Editing a minibinder against an Hpt domain-containing protein

The target was an Hpt domain-containing protein from Sphingobacterium.

Target sequence: MTKHYNLINPARIQENLMQNSEMIKQFLELYLVQIPVDLQELKKAVQQGNHNDIANKAHHIKPTMEYIGAIPLRVKFQQLESAGKDQIDLAEIRADFLIIEQEIYVLLDEITAYRSCF

Starting binder sequence: SQQKRKAIKVRKMLAEMLERQLAERGESLDEARRLIREVENAAGDTEEELVELFNRIMAALRQ

The predicted pose of the binder on its target:
């Protein structure tokens, strides 16, 4: 049975990894470790109010979202990167980050569920 | 060919994953750069060759 996912794109993941189930499983396991680390580093930058660091951390997460097909999240990270570069008010950046944080926790649940298929 | 373009994309993705993982672990950037160049310069475009490359990267990340 095909599961429905709101954030990851299994067809894109399959394409990126040549439909190789063992590669996909290991890729998803790496992401489950890497994504929380990336989120925590961005969170620290937001907490410190460091606009350049916010832009840099958001920039580094975009390819991660692209490779799993999470395009709406990639767009949100692009918007956060631009907000950091443009020195947008920190209250607005924090509000945007809280939305991203909630979506990342949903994303991690989806990756966990998809990994269980392998 | 389409297979060659897929192989280039897979190798690029693997190199980016490796670079980020080694940098976050605080490992030497010289060693990471050497491994990344080896990944990017790998000769194979077949699925088997790309799987082997992926496995080497995963093994390096476990160290």
């Amino acid at each position: 049975m095909t599961k429905h996912y709101n954030l990851i794109n299994p067809a894109r993941i399959q394409e990126n990894l040549m439909q190789n189930s063992e590669m996909i499983k290991q890729f998803l396991e790496l992401y489950l470790v890497q994504i929380p680390v990336d989120l925590q580093e961005l969170k620290k930058a937001v907490q410190q109010g460091n606009h350049n660091d916010i832009a840099n951390k958001a920039h580094h997460i975009k390819p991660t979202m692209e490779y799993i097909g999470a395009i709406p999240l990639r767009v949100k990270f692009q918007q956060l990167e631009s907000a950091g570069k443009d020195q947008i008010d920190l209250a607005e950046i924090r509000a945007d980050f809280l939305i991203i944080e909630q979506e990342i926790y949903v994303l991690l649940d989806e990756i966990t569920a998809y990994r269980s298929c392998f | 060919s389409q297979q060659k373009r897929k192989a280039i994309k897979v190798r690029k993705m693997l190199a980016e994953m490796l670079e980020r993982q080694l940098a976050e672990r605080g490992e030497s950037l010289d060693e990471a750069r050497r491994l990344i160049r080896e990944v990017e310069n790998a000769a194979g475009d077949t699925e088997e060759e790309l799987v082997e490359l992926f496995n080497r990267i995963m093994a390096a990340l476990r160290q």

Every structure and every statement about binding below came from computation, and none was measured in an experiment.

Trial 1 applied R20Y/F54Y/L61F to the starting binder, the first parent. Binder Arg20 had formed a salt bridge with target Asp38 and hydrogen bonds with Thr64 and the His60 backbone. Binder Phe54 had rested on target Met23 and Gln26, while Leu61 grazed target Leu30. The modelled interaction got weaker, and the edits were dropped. The variant could not be placed reliably. Losing arginine's polar contacts may have mattered, but the three edits could not be separated.

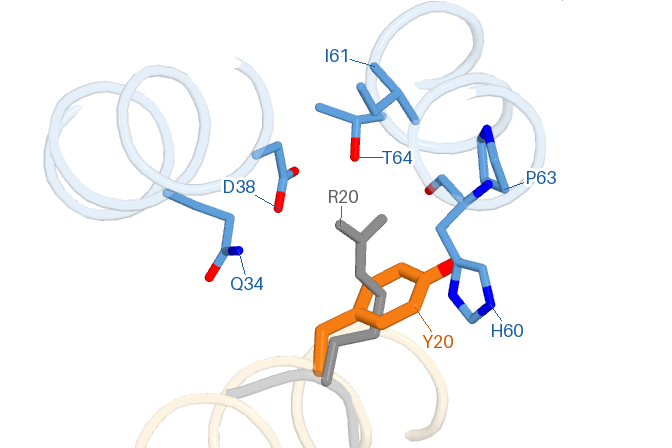
R20Y overlaid on the parent's pose near target Asp38, His60 and Thr64, with the old side chain gray, the new one orange and target residues blue. The close-ups each come from a single predicted structure, whose polar contacts are dashed; some don't hold up in repeat predictions, and the text doesn't count them.

Trial 2 tried M13V/E47Y/R62L. Binder Met13 had lain against target Leu17, Phe27 and Tyr67, Glu47 had touched target Met18, and Arg62 had hydrogen-bonded to target Gln26. The predicted effect was negative, so the parent stayed. With no trustworthy pose to inspect, the cause remained open.

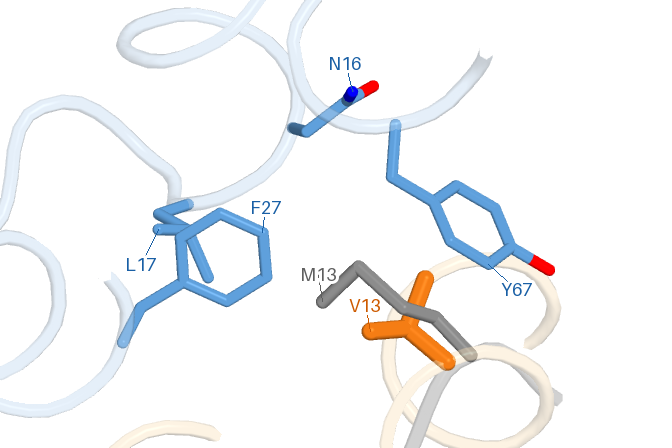
M13V overlaid on the parent's pose beside target Leu17, Phe27 and Tyr67.

Trial 3, E16D, shortened an acidic side chain on the binder's first helix that had packed against and hydrogen-bonded to target Tyr67. The modelled interaction grew stronger, and this variant became the parent. Asp16 kept both contacts, while binder Val10 gained target Met18 and binder Met58 gained target Leu30. Removing one methylene may have let the binder settle closer without giving up the hydrogen bond.

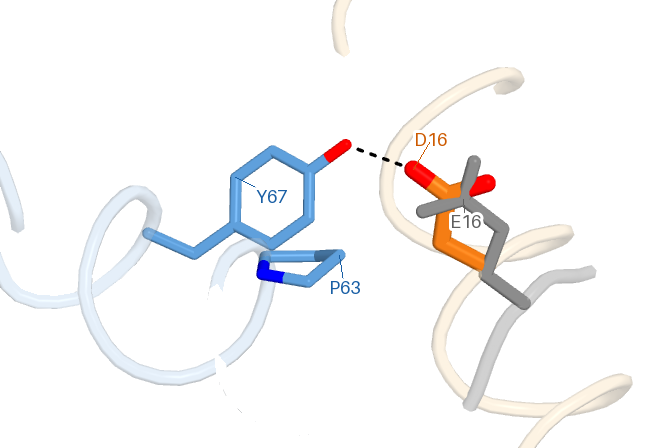
E16D beside target Pro63 and Tyr67.

Trial 4 placed E47Y/V51I on the binder's third helix, where Glu47 had met target Met18 and Val51 had met target Met23. The predicted effect was strongly negative, and neither edit was kept. No dependable pose emerged. Both replacements added bulk, so crowding was a possible cause.

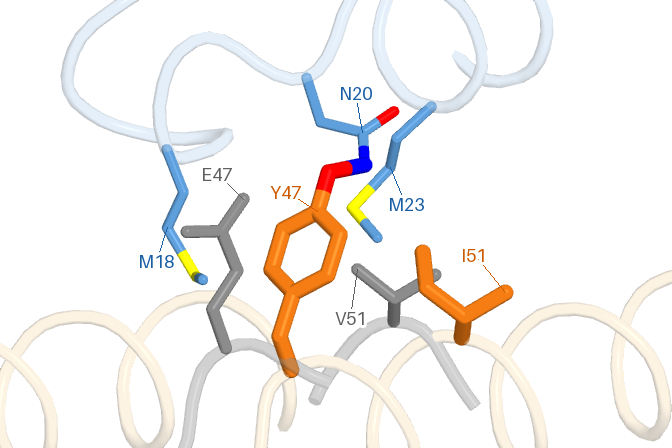
E47Y/V51I near target Met18, Asn20 and Met23.

Trial 5, D16Q, put a longer, neutral amide in place of the binder carboxylate bonded to target Tyr67. This weakened the modelled interaction, and Asp16 stayed. The new contacts were uncertain, but a charged carboxylate generally accepts a hydrogen bond from a tyrosine hydroxyl more strongly than an amide does, which could explain the loss.

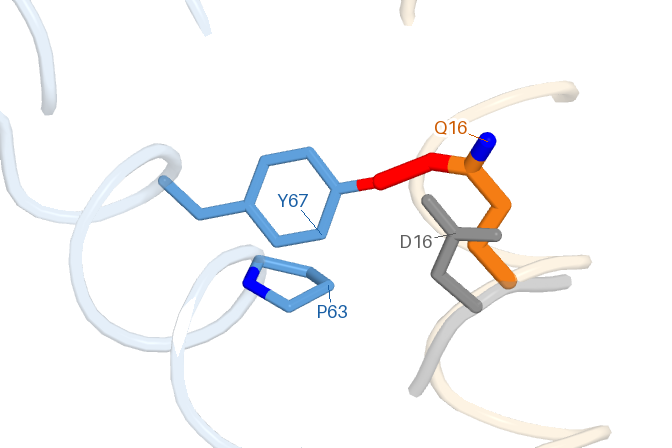
D16Q next to target Pro63 and Tyr67.

Trial 6 combined M17I/E47Y/L61F, at binder positions that had touched target Phe27, Met18 and Leu30, respectively. The modelled interaction became much weaker, and the set was discarded. The binder had no reliable placement. E47Y had now appeared in three losing variants, which made it suspect, although it was never tested alone.

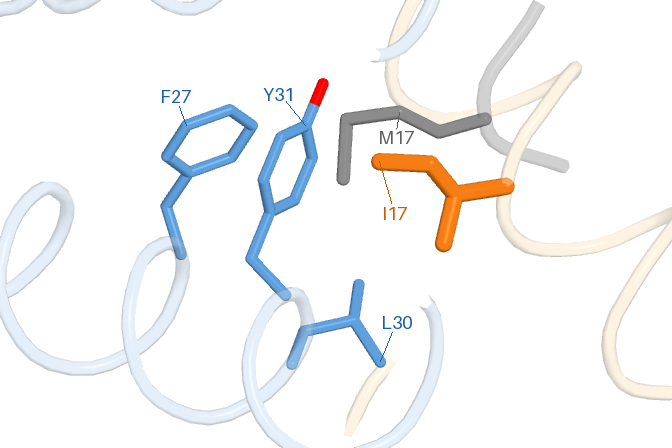
M17I near target Phe27, Leu30 and Tyr31.

Trial 7 introduced K12H/M13G/E24Y/L61V. Binder Lys12 had brushed target Tyr67, and Met13 had covered target Asn16, Leu17 and Tyr67. Binder Glu24 had sat near the like charges of target Asp38 and Glu41, and Leu61 against target Leu30. The net predicted effect was negative, and the parent was retained. Tyr24 reached target Val37 and binder Met17 gained packing, but His12 held no steady contact, Gly13 and Val61 scarcely met the target, and Asp16 lost its hold on target Tyr67. Stripping the side chain from position 13 plausibly loosened that patch, though other edits may have contributed.

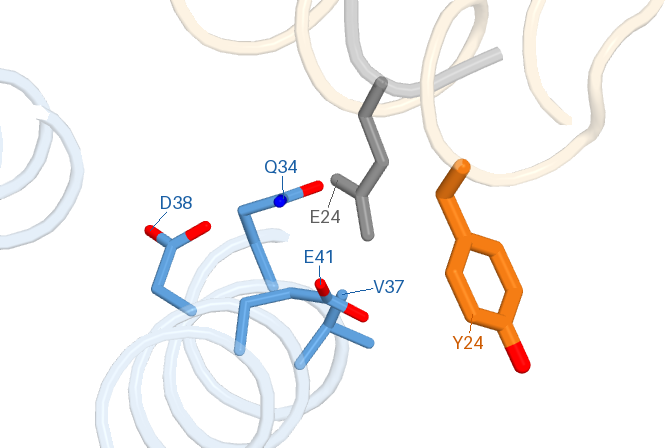
E24Y among target Gln34, Val37, Asp38 and Glu41.

Trial 8 made the single edit M13F, at the binder methionine lying on target Asn16, Leu17 and Tyr67. The modelled interaction was essentially unchanged, so Met13 remained. Phe13 kept those partners and added target Phe27, and binder Met17 picked up target Tyr31. The patch seemed to accept either large hydrophobic side chain, with no evident reward for the extra contacts.

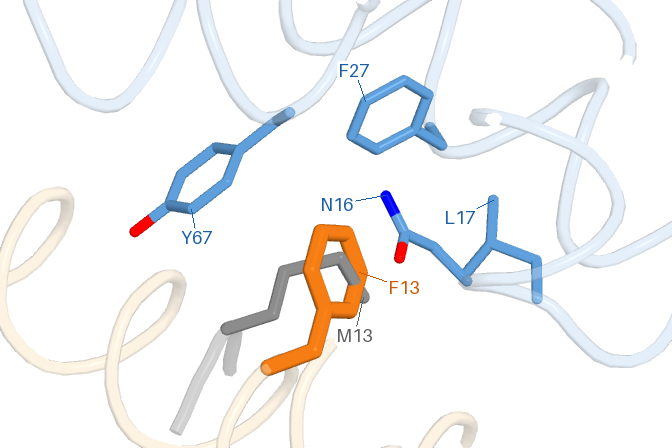
M13F with target Asn16, Leu17, Phe27 and Tyr67.

Trial 9, L61N, put a polar residue near the binder's C-terminus, where leucine had leaned on target Leu30. The predicted effect was roughly neutral, and the edit was not adopted. Asn61 only skimmed Leu30. Binder Phe54 gained target Phe27, while hydrogen bonds to target Gln34 and Gln26 disappeared. The leucine's contact probably contributed little.

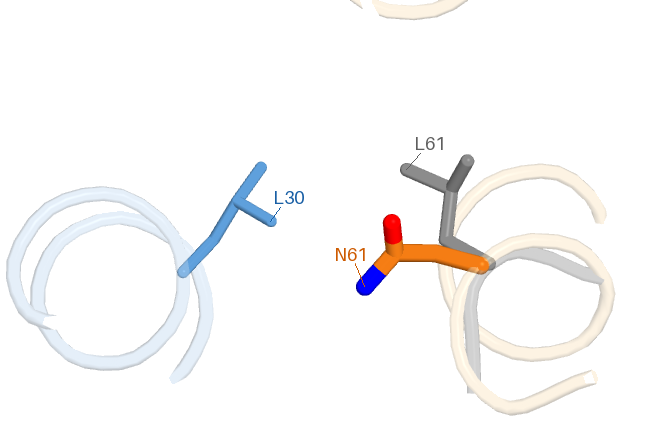
L61N beside target Leu30.

Trial 10, M58G, removed a side chain on the binder's third helix that had spanned target Gln26 and Leu30. The modelled interaction weakened, and Met58 was kept. The pose was too uncertain to read, but glycine could have cost both packing and helix stability.

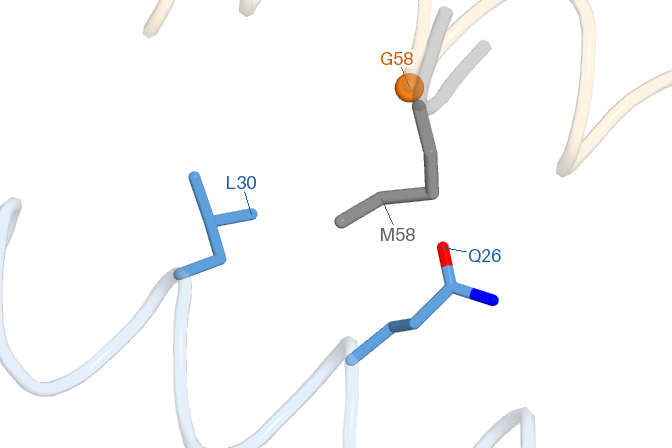
M58G overlaid on the parent's pose near target Gln26 and Leu30.

Trial 11, D16R, reversed the charge of the binder residue bonded to target Tyr67. Its predicted effect was negative, leaving the parent in place. No convincing pose was found. Arginine is long and donates hydrogen bonds, so it probably could not stand in for a short acceptor.

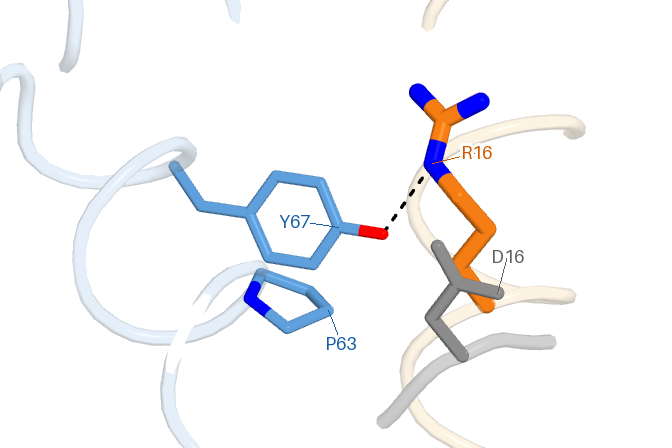
D16R near target Pro63 and Tyr67.

Trial 12, D16I, made that same partner of target Tyr67 branched and nonpolar. The modelled interaction came out weaker, and Asp16 again stayed. Contacts could not be assigned, but an isoleucine side chain cannot hydrogen-bond. Taken together, the variants at this position suggested a preference for both short reach and a carboxylate.

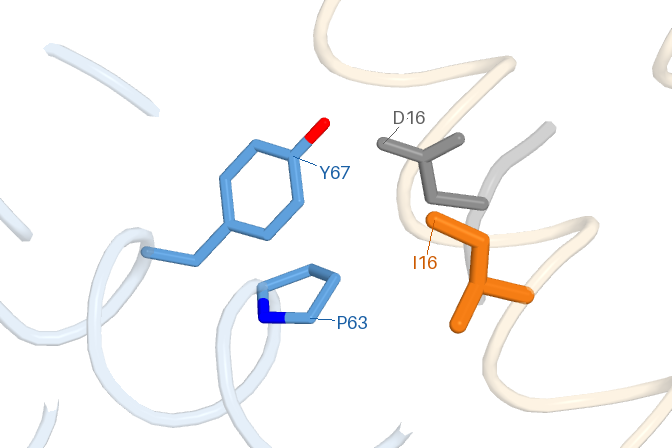
D16I alongside target Pro63 and Tyr67.

Trial 13, R20Q, replaced the binder arginine that had paired with target Asp38 and rested against His60. The predicted effect was positive, and the edit was carried forward. Gln20 gave up the salt bridge but still packed on target His60, and it hydrogen-bonded to that residue's backbone and to target Tyr31 and Thr64. A compact amide, able to donate and accept, apparently suited this polar site better than a long cation.

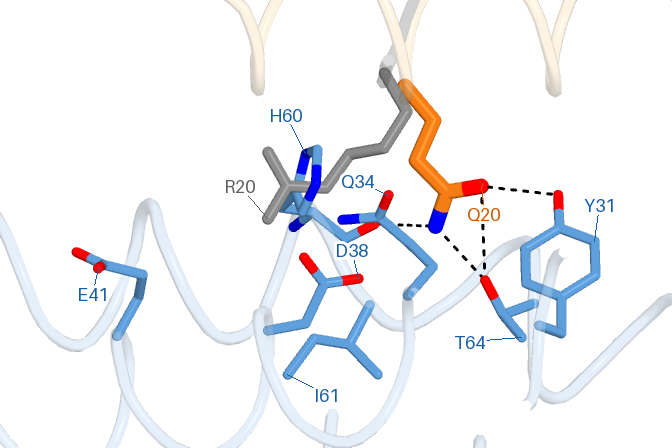
R20Q among target Tyr31, Asp38, His60 and Thr64.

Trial 14 shortened two side chains on the binder's first helix with Q21S/E24S. Gln21 had hydrogen-bonded to target Gln34, while Glu24 had touched target His60 and lain close to target Asp38. The modelled interaction strengthened, and both serines entered the parent. Ser21 preserved the bond to Gln34, Ser24 formed one with Asp38, and binder Leu61 gained packing on target Leu30. Relief of repulsion between the two acids was a likely reason, although neither edit was isolated.

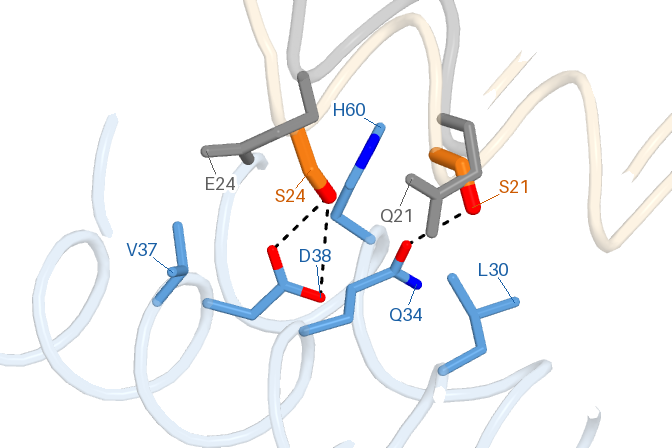
Q21S/E24S near target Gln34, Asp38 and His60.

Trial 15, F54V, removed a binder ring that had sat on target Met23 and Gln26. The result was a stronger modelled interaction and a new parent. Val54 kept both partners and reached target Phe27, as did binder Met13 and Leu14. Binder Lys9 gained a hydrogen bond to target Asn16, although Val10 lost target Met18 and Ser24 lost its bond to target Asp38. The smaller side chain may have let both helices close around Phe27.

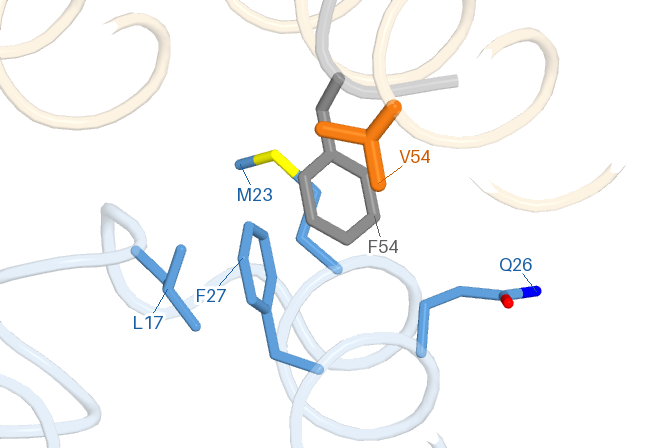
F54V with target Met23, Gln26 and Phe27.

Trial 16 brought in M17F/E40I/V54L. Binder Met17 had contacted target Phe27, Leu30, Tyr31 and Gln34, and Val54 had contacted target Met23, Gln26 and Phe27. Glu40, on the binder's second helix, had no lasting target contact. The predicted effect was positive, and all three edits were kept. Phe17 exchanged target Phe27 for Thr64, Leu54 added target Leu30, and Ile40 stayed off the interface. Among other shifts, binder Gln20 gained target Pro63 and bonded to the His60 side chain instead of its backbone. Fuller hydrophobic packing was a plausible cause, but this trial could not assign credit.

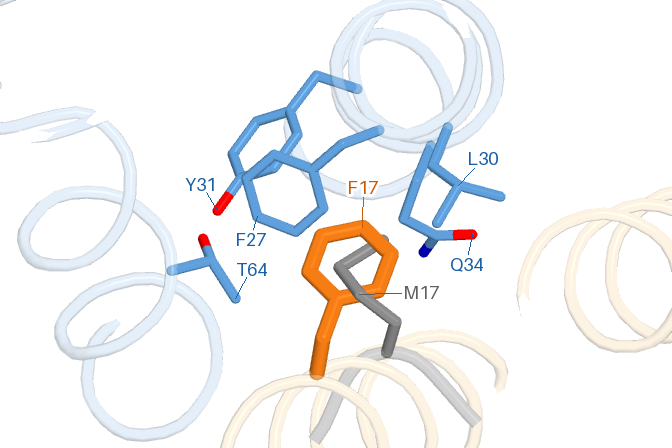
M17F among target Phe27, Leu30, Tyr31, Gln34 and Thr64.

Trial 17 tested K6E/N55K/R56K/A60I. Binder Lys6 had lain against target Met18 and Asn55 had just reached target Gln26, while binder Arg56 and Ala60 had no stable target partners. The modelled interaction got stronger, making this the parent. Glu6 still touched Met18, Lys55 packed on Gln26, and the other two remained out of contact. Binder Leu54 lost target Leu30, and Arg62 lost a salt bridge with target Glu29. These contacts did not clearly explain the gain.

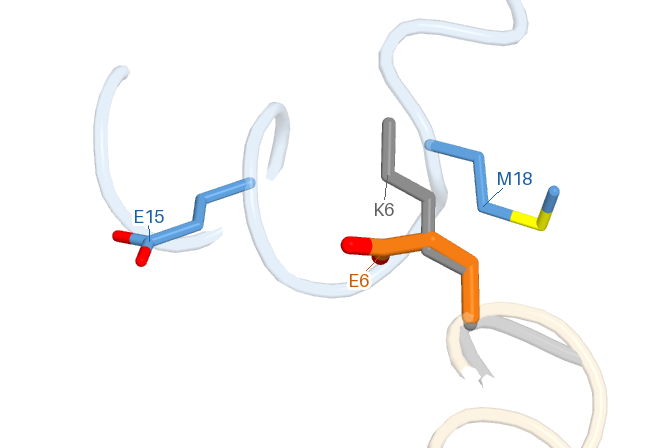
K6E beside target Glu15 and Met18.

Trial 18, F17M, restored methionine where the binder's ring had met target Leu30, Tyr31, Gln34 and Thr64. The predicted effect was large and negative, so Phe17 stayed. Met17 touched target Phe27, Leu30 and Tyr31, and binder Ser21 gained a bond to target Gln34. However, Asp16 lost its packing on target Tyr67, and Gln20 lost its bond to target His60 and its contact with Pro63. This lone reversal suggested that the rigid ring both filled its own site and steadied its neighbours.

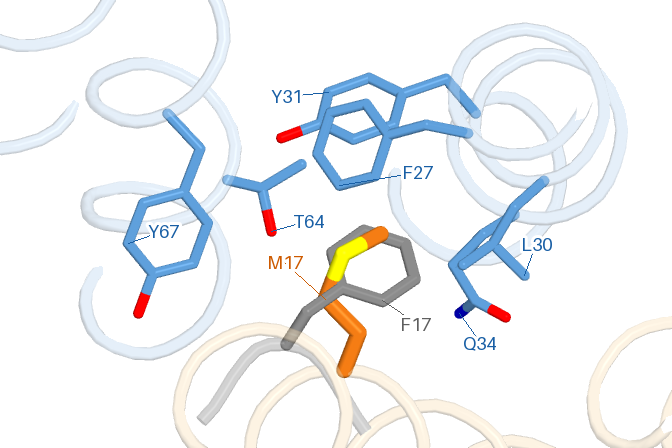
F17M near target Phe27, Leu30, Tyr31, Gln34 and Thr64.

The best design overall came from trial 17 and carried K6E/E16D/M17F/Q21S/E24S/E40I/F54L/N55K/R56K/A60I together with R20Q. Its modelled interaction was far stronger than that of the start, and its interface was predicted with confidence.

Final binder sequence: SQQKREAIKVRKMLADFLEQSLASRGESLDEARRLIREVINAAGDTEEELVELLKKIMAILRQ

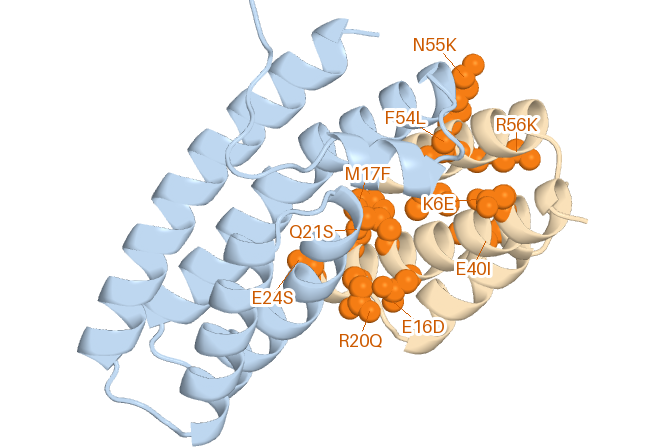
The final complex, with the target pale blue, the binder pale orange and side chains that differ from the start as orange spheres.

Against this target, the predictions favored a hydrophobic centre bordered by compact polar groups. On the binder's first helix, that meant phenylalanine at 17 against target Leu30, Tyr31, Gln34 and Thr64, and methionine or phenylalanine at 13 against target Leu17, Phe27 and Tyr67. They favored aspartate at 16 for target Tyr67, glutamine at 20 for target His60, and serines at 21 and 24, tested as a pair, facing target Gln34 and Asp38. On the third helix, they favored an aliphatic residue at 54 for target Met23, Gln26 and Phe27, and retaining methionine at 58 near target Leu30. Binder Glu47 and Val51 covered the region around target Met18 and Met23, while position 61 tolerated asparagine.

The predictions argued against methionine at binder position 17, glycine at 58, and glutamine, arginine or isoleucine at 16. More tentatively, because the evidence came from combined edits, they favored avoiding small residues at 13, added bulk at 47 and 51, and an acid at 24 facing target Asp38.